# An antibody interface on a Thermofilum pendens protein

The target, a Metanogen output domain-containing protein from Thermofilum pendens (possibly a single domain of it): MNASFLGSLLKVLYNRLTLTKGQIALASRLLASEVFGPAPESKLTVIDAASKALSYLGLRAEVSIEKGVLTVSLPCPATECVLREICPVPYFVAASVDLLSGVKCYPVQGGNGTVVSLSDGKCTFKLRVYEV

The starting antibody Fv, with its heavy and light variable domains: VH: EVHLLESGGNLVQPGGSLRLSCAASGFTFRGYDMSWVRQAPGKGLEWVSGVRPGGLGTDYADAVKGRFTITRDNSKNTLYLQMNSLRAEDTAIYYCAKHSWRPDDSGFNSWGQGTLVTVSS VL: DIQMTQSPSSLSASVGDRVTITCQASQDITFLLAWYQQKPGKAPELRIYDASRLHTGVPSRFSGSGSGTDFTFTISSLQPEDIATYYCQQSWAYPWTFGPGTKVDIK

Computed backbone of the complex, before any changes:
Amino acid sequence: MNASFLGSLLKVLYNRLTLTKGQIALASRLLASEVFGPAPESKLTVIDAASKALSYLGLRAEVSIEKGVLTVSLPCPATECVLREICPVPYFVAASVDLLSGVKCYPVQGGNGTVVSLSDGKCTFKLRVYEV
Amino acid sequence: EVHLLESGGNLVQPGGSLRLSCAASGFTFRGYDMSWVRQAPGKGLEWVSGVRPGGLGTDYADAVKGRFTITRDNSKNTLYLQMNSLRAEDTAIYYCAKHSWRPDDSGFNSWGQGTLVTVSS
Amino acid sequence: DIQMTQSPSSLSASVGDRVTITCQASQDITFLLAWYQQKPGKAPELRIYDASRLHTGVPSRFSGSGSGTDFTFTISSLQPEDIATYYCQQSWAYPWTFGPGTKVDIK
């Protein structure tokens, strides 16, 4: 599968055919349930849940949490990070953390609606974590 | 009960080809990662290849890239390994293994009995 | 590729002894490490997953610990049926890799 083609197709769906971030989030929850479900009795920590989701995706990333924000940083893959507004990775990781840790979390959006930032060849996304 | 049964192991000459099959039952086959793991006589375990549930994602050990192709047929609950350009160092027992990402049932939690591949002149 | 090493390569211990095997990854693999037991002539069987979680039906004398690069597998009281070769395996990054194995015998 050509990763550049997939990115271009998602961009067309988003820009021309009304694909929404809400639909990406829902699809991410359905996929997380298929991969990791049902929710475990022994909940993973937020960090461990995120790490497991990233490993499933084949992504080698640094993961940290500070003041309720989970930060994920990795060398930029060619396609997922190019789709900065509609990248499914932050939504899948958030859904996986919710399922595996029982802790609600959501992608943090930038000022222009982006969920992934690019700096020095690294791609970073953040999840707001809501501890109860 | 989960059951995995490998077949197709045989004696082949170097440069030859062979196709292994693994028949699966007792679980929803299409929902799990499947892998081939091999073990040369008297040696340790070596992960060879894996395929994701939808059959879209595949990965290979460096030693077999370009020579081996993993596929799955979810309608037949069957995993395959096409082995081309075989070498003596490919001689091993080849195990079919089911991998789960589930937090309460993770890892290679079911294995077949293996099928022997011998590559010899 | 992530290289996995194990120590020792073999050991002999008496029934009832505490047995410890170590596994080291060449890179940080978080907690995504499993331990497999392989008895002679048999397929491997999962004992520990995610570094420290016991697979269903595995006796409580088996345990695992560690994260990052250094991991430990322990049998708290060795039994005759524990004679096997034990392998660690990382699932952090493809290609997935196994350690070289540790052969455990009873003396």
């Amino acid at each position: 599968m050509n990763a550049s083609f997939l990115g271009s197709l998602l961009k067309v769906l988003y820009n021309r055919l009304t694909l929404t971030k809400g639909q990406i989030a829902l699809a991410s929850r359905l996929l997380a349930s298929e991969v990791f479900g049902p929710a475990p009795e022994s909940k993973l920590t937020v960090i461990d849940a995120a790490s497991k989701a990233l490993s499933y995706l084949g992504l080698r990333a640094e993961v940290s949490i500070e003041k309720g924000v989970l930060t994920v940083s990795l060398p930029c893959p060619a396609t997922e990070c190019v789709l900065r507004e509609i990248c499914p990775v932050p939504y899948f990781v958030a859904a996986s953390v919710d399922l595996l840790s029982g802790v609600k979390c959501y992608p943090v959006q930038g000022g222009n609606g982006t969920v992934v930032s690019l700096s020095d060849g690294k791609c970073t996304f953040k999840l707001r974590v809501y501890e109860v | 009960e989960v059951h995995l049964l490998e077949s197709g192991g045989n004696l082949v000459q170097p440069g030859g080809s062979l196709r292994l099959s693994c028949a699966a039952s007792g679980f929803t086959f299409r929902g799990y990662d499947m892998s081939w793991v091999r073990q040369a006589p008297g040696k340790g375990l070596e992960w060879v290849s894996g395929v994701r549930p939808g059959g879209l994602g595949t990965d290979y050990a460096d030693a077999v890239k370009g020579r081996f192709t993993i596929t799955r047929d979810n309608s037949k609950n069957t995993l395959y390994l096409q082995m081309n350009s075989l070498r003596a160092e490919d001689t091993a027992i080849y195990y079919c293994a089911k991998h789960s990402w589930r937090p309460d049932d993770s890892g290679f939690n079911s294995w077949g009995q293996g099928t022997l591949v011998t590559v010899s002149s | 590729d992530i290289q996995m090493t194990q120590s020792p390569s073999s050991l002999s211990a008496s029934v009832g002894d505490r047995v410890t095997i170590t596994c080291q990854a060449s890179q940080d693999i978080t907690f995504l490490l499993a331990w497999y037991q392989q008895k002679p002539g048999k397929a491997p069987e999962l004992r520990i997953y995610d570094a420290s979680r016991l697979h269903t039906g595995v006796p409580s004398r088996f345990s695992g610990s560690g994260s990052g690069t250094d991991f430990t597998f322990t049998i708290s009281s060795l039994q005759p049926e524990d004679i096997a070769t034990y392998y660690c395996q990382q699932s952090w990054a493809y290609p997935w890799t196994f350690g070289p194995g540790t052969k455990v015998d009873i003396k």

The site centred on a helical stretch of the target that included D48, S51, K52, S55 and Y56. Beside it lay helical residues S33 to F36, a loop from G37 to L44, and L100, with R60 and A61 on a strand. Heavy CDR-H3 reached toward target F36 and the loop, while the light chain lay across the D48 to S55 stretch.

Numbering runs sequentially along each chain, without a standard antibody scheme, and binder residues are labelled heavy or light. All structures and outcomes here came from computation, and none from measurement. Each trial was compared with the parent sequence, meaning the best design up to that point.

## The light-chain face and CDR-H3

Trial 1, light L32W + light A93V, was predicted to impair binding. Light L32 had grazed target S51, K52 and S55, and light A93 had rested against target R60. With both enlarged, the model could not place the antibody reliably. Crowding was a plausible cause, but neither substitution was tested alone. The parent sequence was kept.

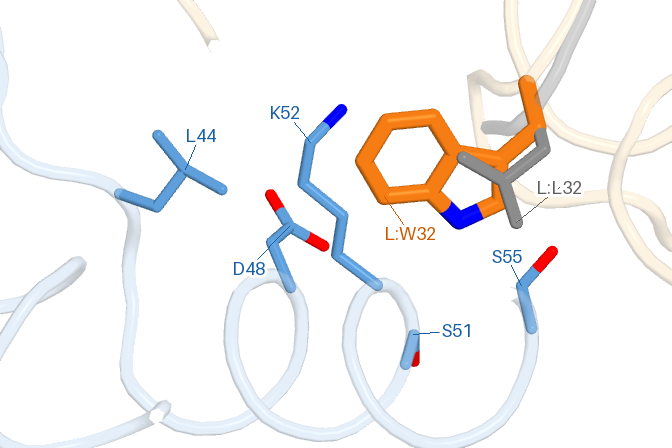
Light L32W is shown near target L44, D48, S51, K52 and S55, with the old side chain gray, the new one orange and target residues blue. Each close-up shows one of several predicted models, with close polar atoms joined by dashes; the text goes by what most predictions agree on, which may be fewer bonds.

In trial 2, heavy D104R left predicted affinity essentially unchanged. The aspartate had no stable contact, whereas arginine lay against target P38 and hydrogen-bonded to the backbone of target A39. Heavy R102 also gained a hydrogen bond to the backbone of target E34. These extra contacts brought no clear advantage, and the substitution was not retained.

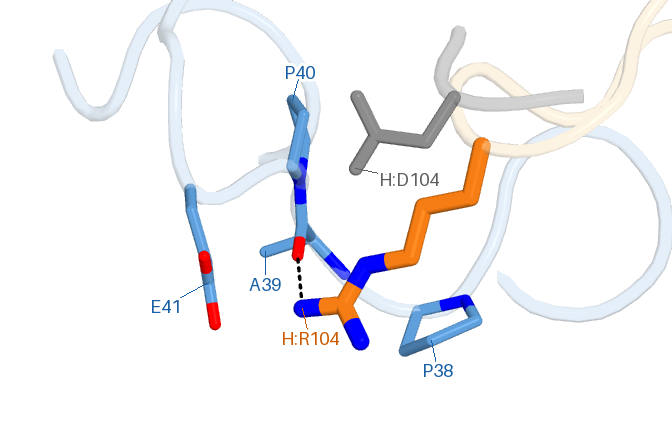
Heavy D104R is shown with target P38, A39, P40 and E41.

The predicted effect of light F31L, in trial 3, was negative. The phenylalanine ring had covered target L44, D48 and K52, and the leucine variant had no dependable binding geometry. Leucine is also hydrophobic, so shape may have mattered more than hydrophobicity alone. Light F31 stayed.

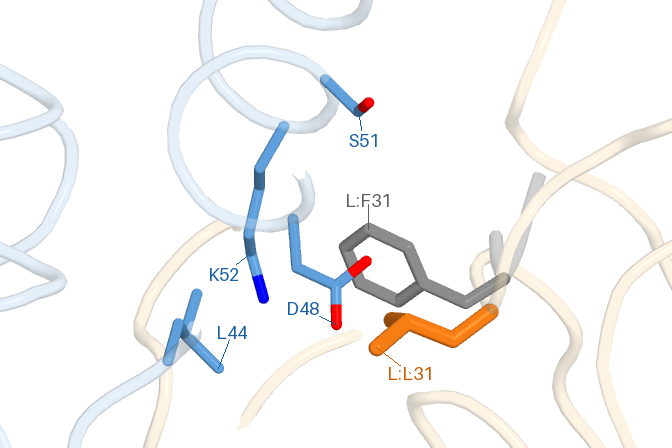
Light F31L is shown with target L44, D48, S51 and K52.

## Along the CDR-H3 loop

Heavy W101L, in trial 4, underperformed in silico. The tryptophan had nestled among target V35, F36, K52, S55 and Y56, bridging the two helical segments. With leucine, the position of the antibody became uncertain. A broad indole ring can meet aromatic neighbours and the hydrocarbon stem of a lysine at once, and leucine probably covered too little of that surface.

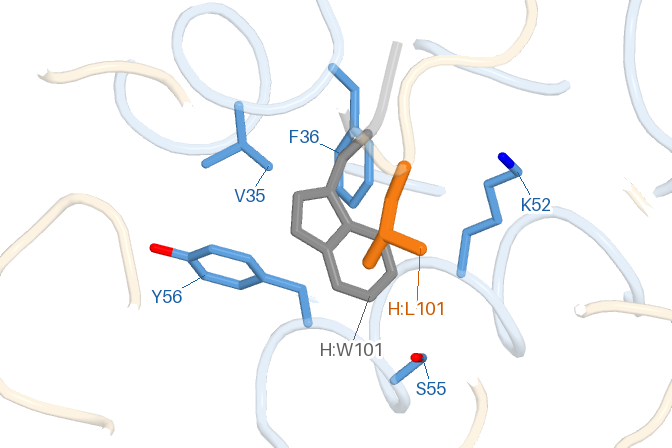
Heavy W101L is shown among target V35, F36, K52, S55 and Y56.

Trial 5 introduced heavy W101N, and predicted affinity decreased. Again no reliable complex emerged. Asparagine is small and polar, a poor substitute for the ring against target V35, F36 and Y56. With both a nonpolar and a polar replacement falling short, the size and flatness of tryptophan seemed important, and heavy W101 remained.

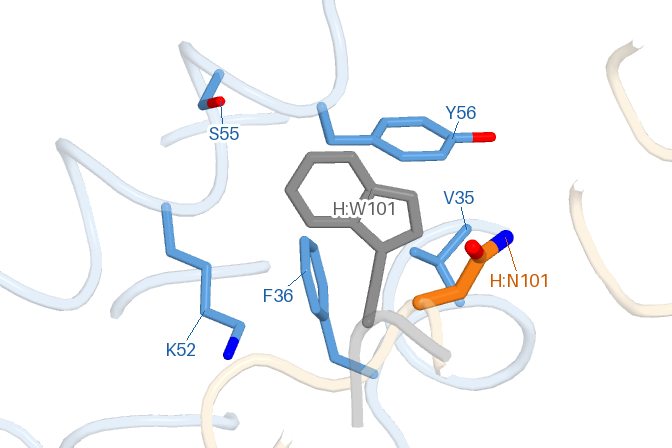
Heavy W101N is shown with target V35, F36, K52, S55 and Y56, with the variant laid onto the parent's pose.

Trial 6, heavy D104N, was predicted to improve binding. Where aspartate had made no lasting contact, asparagine brushed target P38, P40 and E41. Removing a negative charge near target E41 might have helped, but arginine had also removed it without benefit, so charge was at best a partial explanation. This variant became the parent sequence.

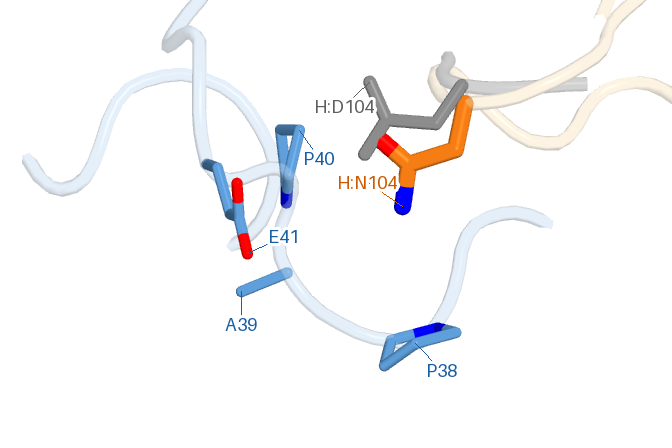
Heavy D104N is shown beside target P38, A39, P40 and E41.

Heavy S106A, in trial 7, made little difference to predicted binding. The serine had hydrogen-bonded to target K52, which alanine only skimmed. The hydroxyl therefore appeared dispensable, perhaps because water can satisfy a lysine about as well. With no gain, the parent sequence kept its serine.

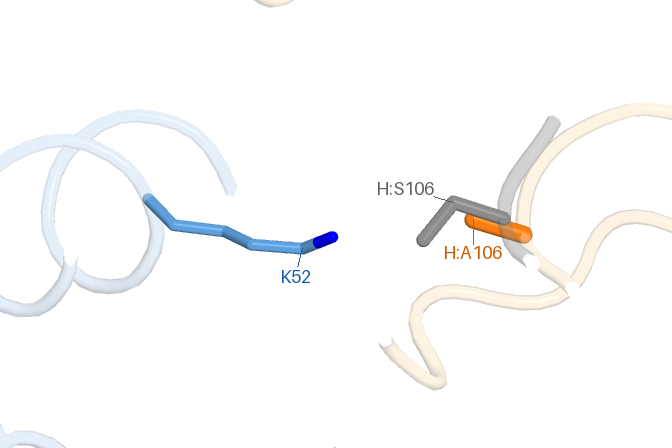
Heavy S106A is shown next to target K52.

## CDR-H2 and the light-chain loops

Trial 8 combined heavy R52E + light F31Y, and the variant was much less likely to bind, by the model. In the parent sequence, heavy R52 had lain against target Y56 and hydrogen-bonded to its backbone, while light F31 had contacted target D48 and K52. The variant found no convincing placement.

Glutamate cannot donate a hydrogen bond to a backbone carbonyl as arginine can, and tyrosine added a hydroxyl that needed room and a partner. Either could have contributed, and both were discarded.

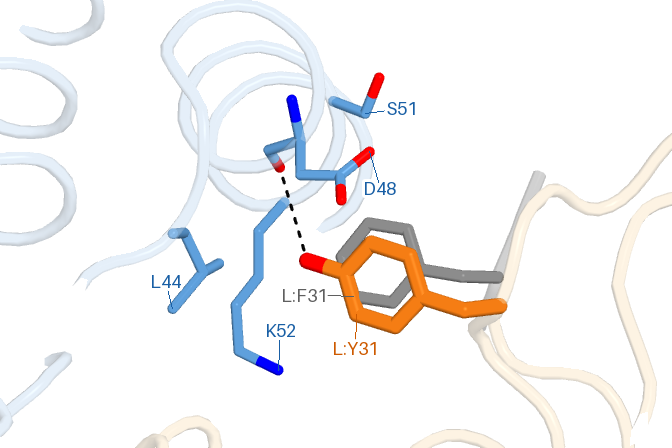
Light F31Y is shown with target L44, D48, S51 and K52.

Light R53K, in trial 9, had a negative predicted effect. Arginine had hydrogen-bonded to the backbone of target S42, but lysine made only glancing contact with target L44. Light F31 also lost its packing against target K52. Because the charge was preserved, the reach and hydrogen-bonding geometry of arginine probably made the difference. Light R53 was retained.

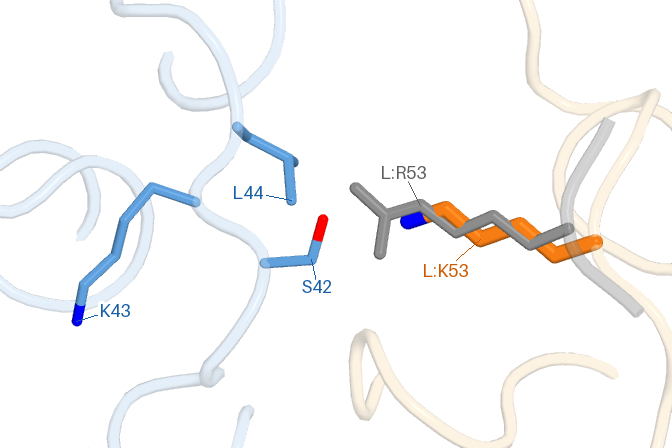
Light R53K is shown near target S42, K43 and L44.

With light Y94G in trial 10, predicted affinity increased. The tyrosine had no persistent contact with the target, while the glycine formed a hydrogen bond from its own backbone to target R60. Glycine permits backbone angles that other residues disfavor, which may have let CDR-L3 turn toward the arginine. The substitution was carried forward.

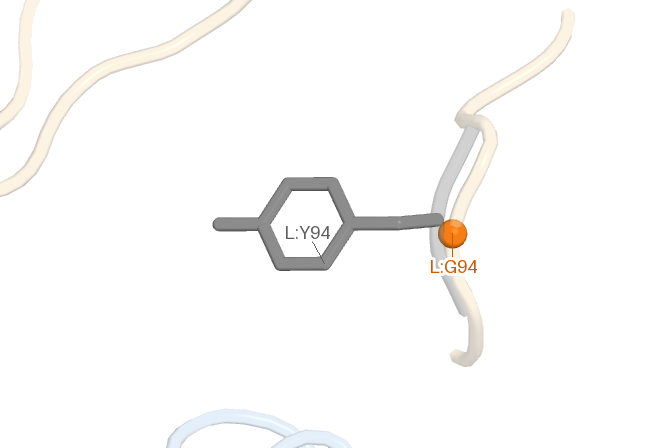
Light Y94G is shown without target residues, as none was close enough to be drawn.

## CDR-H3 beside target F36 and K52

Heavy P103A, in trial 11, outperformed the parent sequence in silico. Proline had packed against target F36, P40 and L100. Alanine kept the contact with target P40 and formed a backbone-to-backbone hydrogen bond with target F36. Unlike proline, alanine has a backbone NH and no constraining ring, and the new bond apparently outweighed the lost packing. Heavy A103 joined the parent sequence.

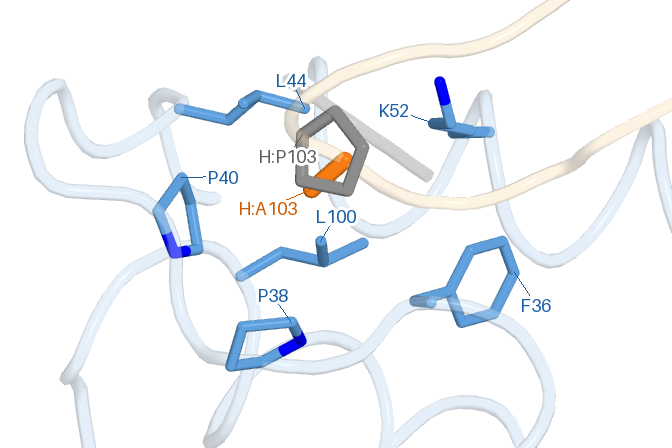
Heavy P103A is shown with target F36, P38, P40, L44, K52 and L100.

Trial 12, heavy S106G, was predicted to impair binding severely. The hydrogen bond to target K52 disappeared, the antibody shifted on the target, and light A93 lost contact with target R60. Alanine had given up the same hydrogen bond harmlessly, although in an earlier parent sequence. The likelier explanation was that glycine, with no side-chain carbon, left CDR-H3 too flexible or poorly supported. Heavy S106 stayed.

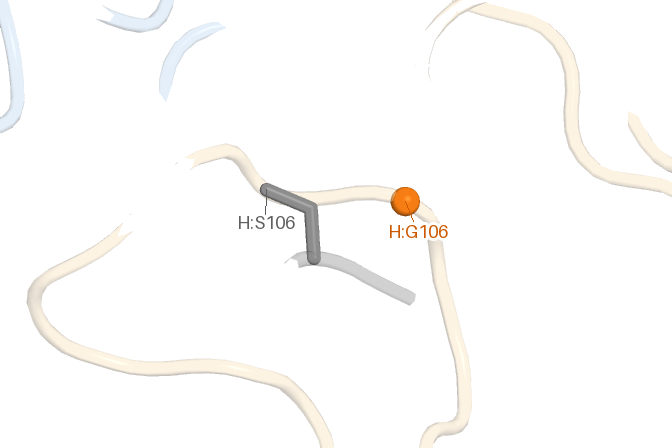
Heavy S106G is shown with the old binder laid onto the new pose, and no target residue close enough to be drawn.

## Heavy and light loops around the site

For heavy G54F + light F31I, in trial 13, the predicted effect was positive. Heavy position 54 had no stable target contact before or after. Light F31 had touched target L44, D48 and K52, while isoleucine packed only against target D48.

These contacts did not explain the gain, and neither substitution could be credited alone. The result did show that an aromatic ring at light 31 was unnecessary in this combination, despite the earlier result with leucine. Both substitutions entered the parent sequence.

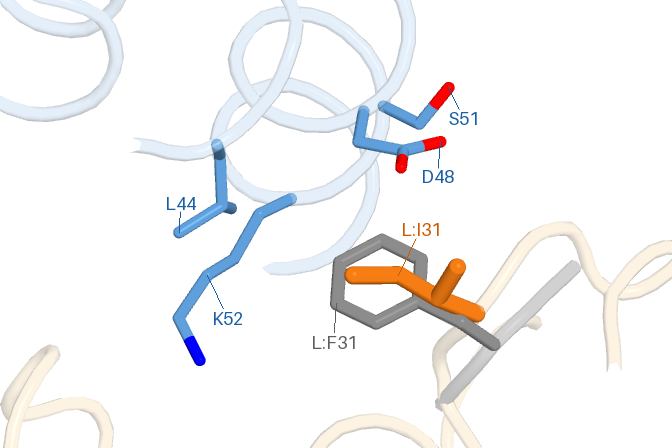
Light F31I is shown with target L44, D48, S51 and K52.

Predicted affinity held roughly steady with heavy N104R in trial 14. Asparagine had by then settled against target P40. Arginine traded that contact for packing on target P38 and a hydrogen bond to the backbone of target A39, as in trial 2. It had now tied with both aspartate and asparagine in different backgrounds, which suggested a tolerant position with modest or context-dependent preferences. Heavy N104 was kept.

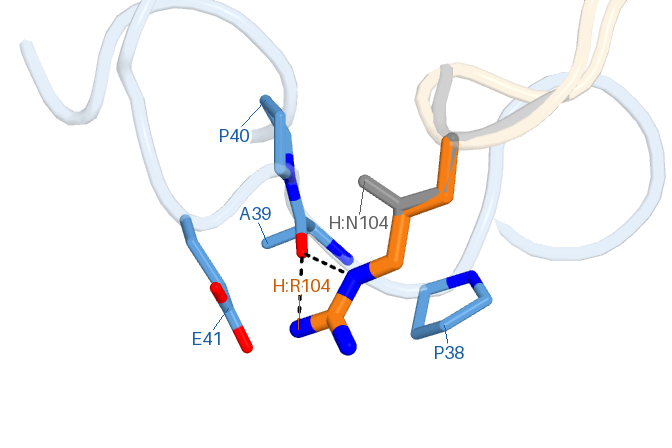
Heavy N104R is shown beside target P38, A39, P40 and E41.

Light D50Q + light W92H, in trial 15, caused a large decrease in predicted affinity. Light D50 had formed a salt bridge with target K52. Light W92 had lain over target S51 and S55, with its backbone hydrogen-bonded to target S55. The variant could not be positioned with confidence. Glutamine removed the charge pairing and histidine offered a smaller ring, but their effects could not be separated. Neither was adopted.

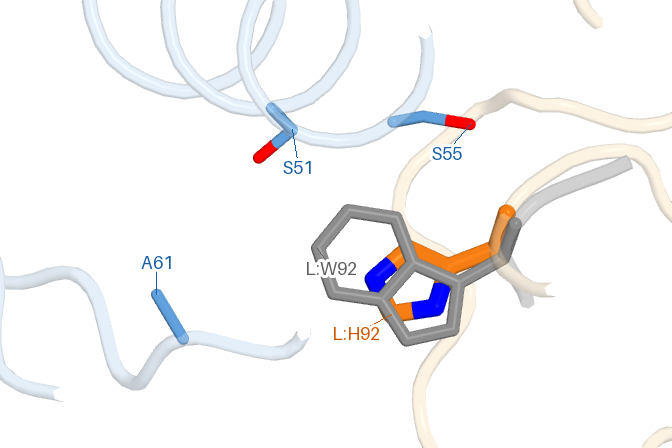
Light W92H is shown with target S51, S55 and A61, with the variant laid onto the parent's pose.

## The interface as a whole

The best design came from trial 13 and carried heavy G54F + heavy P103A + heavy D104N + light F31I + light Y94G. It far outperformed the starting antibody in silico, and its interface was modelled with confidence.

Its sequence was: VH: EVHLLESGGNLVQPGGSLRLSCAASGFTFRGYDMSWVRQAPGKGLEWVSGVRPFGLGTDYADAVKGRFTITRDNSKNTLYLQMNSLRAEDTAIYYCAKHSWRANDSGFNSWGQGTLVTVSS VL: DIQMTQSPSSLSASVGDRVTITCQASQDITILLAWYQQKPGKAPELRIYDASRLHTGVPSRFSGSGSGTDFTFTISSLQPEDIATYYCQQSWAGPWTFGPGTKVDIK

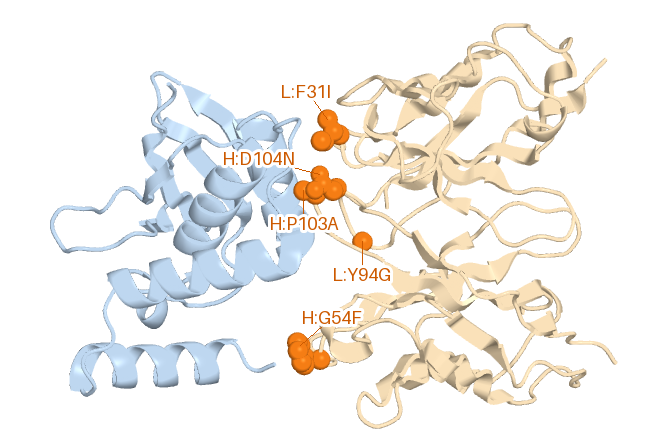
The whole final complex is shown with the target pale blue, the binder pale orange and side chains that differ from the start as orange spheres.

The predictions favored a large aromatic, tryptophan at heavy 101, against target V35, F36, K52, S55 and Y56. They also favored keeping an acid at light 50 opposite target K52, tryptophan at light 92 over target S51 and S55, and arginine at heavy 52 beside target Y56, although the evidence for these came only from paired substitutions.

Backbone hydrogen bonds were a recurring theme. Target S42 was better served by arginine than lysine at light 53, and heavy R102 reached the backbone of target E34 and G37. Alanine at heavy 103 and glycine at light 94 brought the binder's own backbone to target F36 and R60. Asparagine suited heavy 104 near target P40, with arginine comparable, and serine or alanine suited heavy 106. Near target D48, isoleucine at light 31 was favored in the company of heavy F54.

The predictions argued against smaller residues at heavy 101, glycine at heavy 106, leucine at light 31, and enlarging light 32 and 93 together. They also cautioned against judging a substitution by added contacts alone, or by how conservative it looked.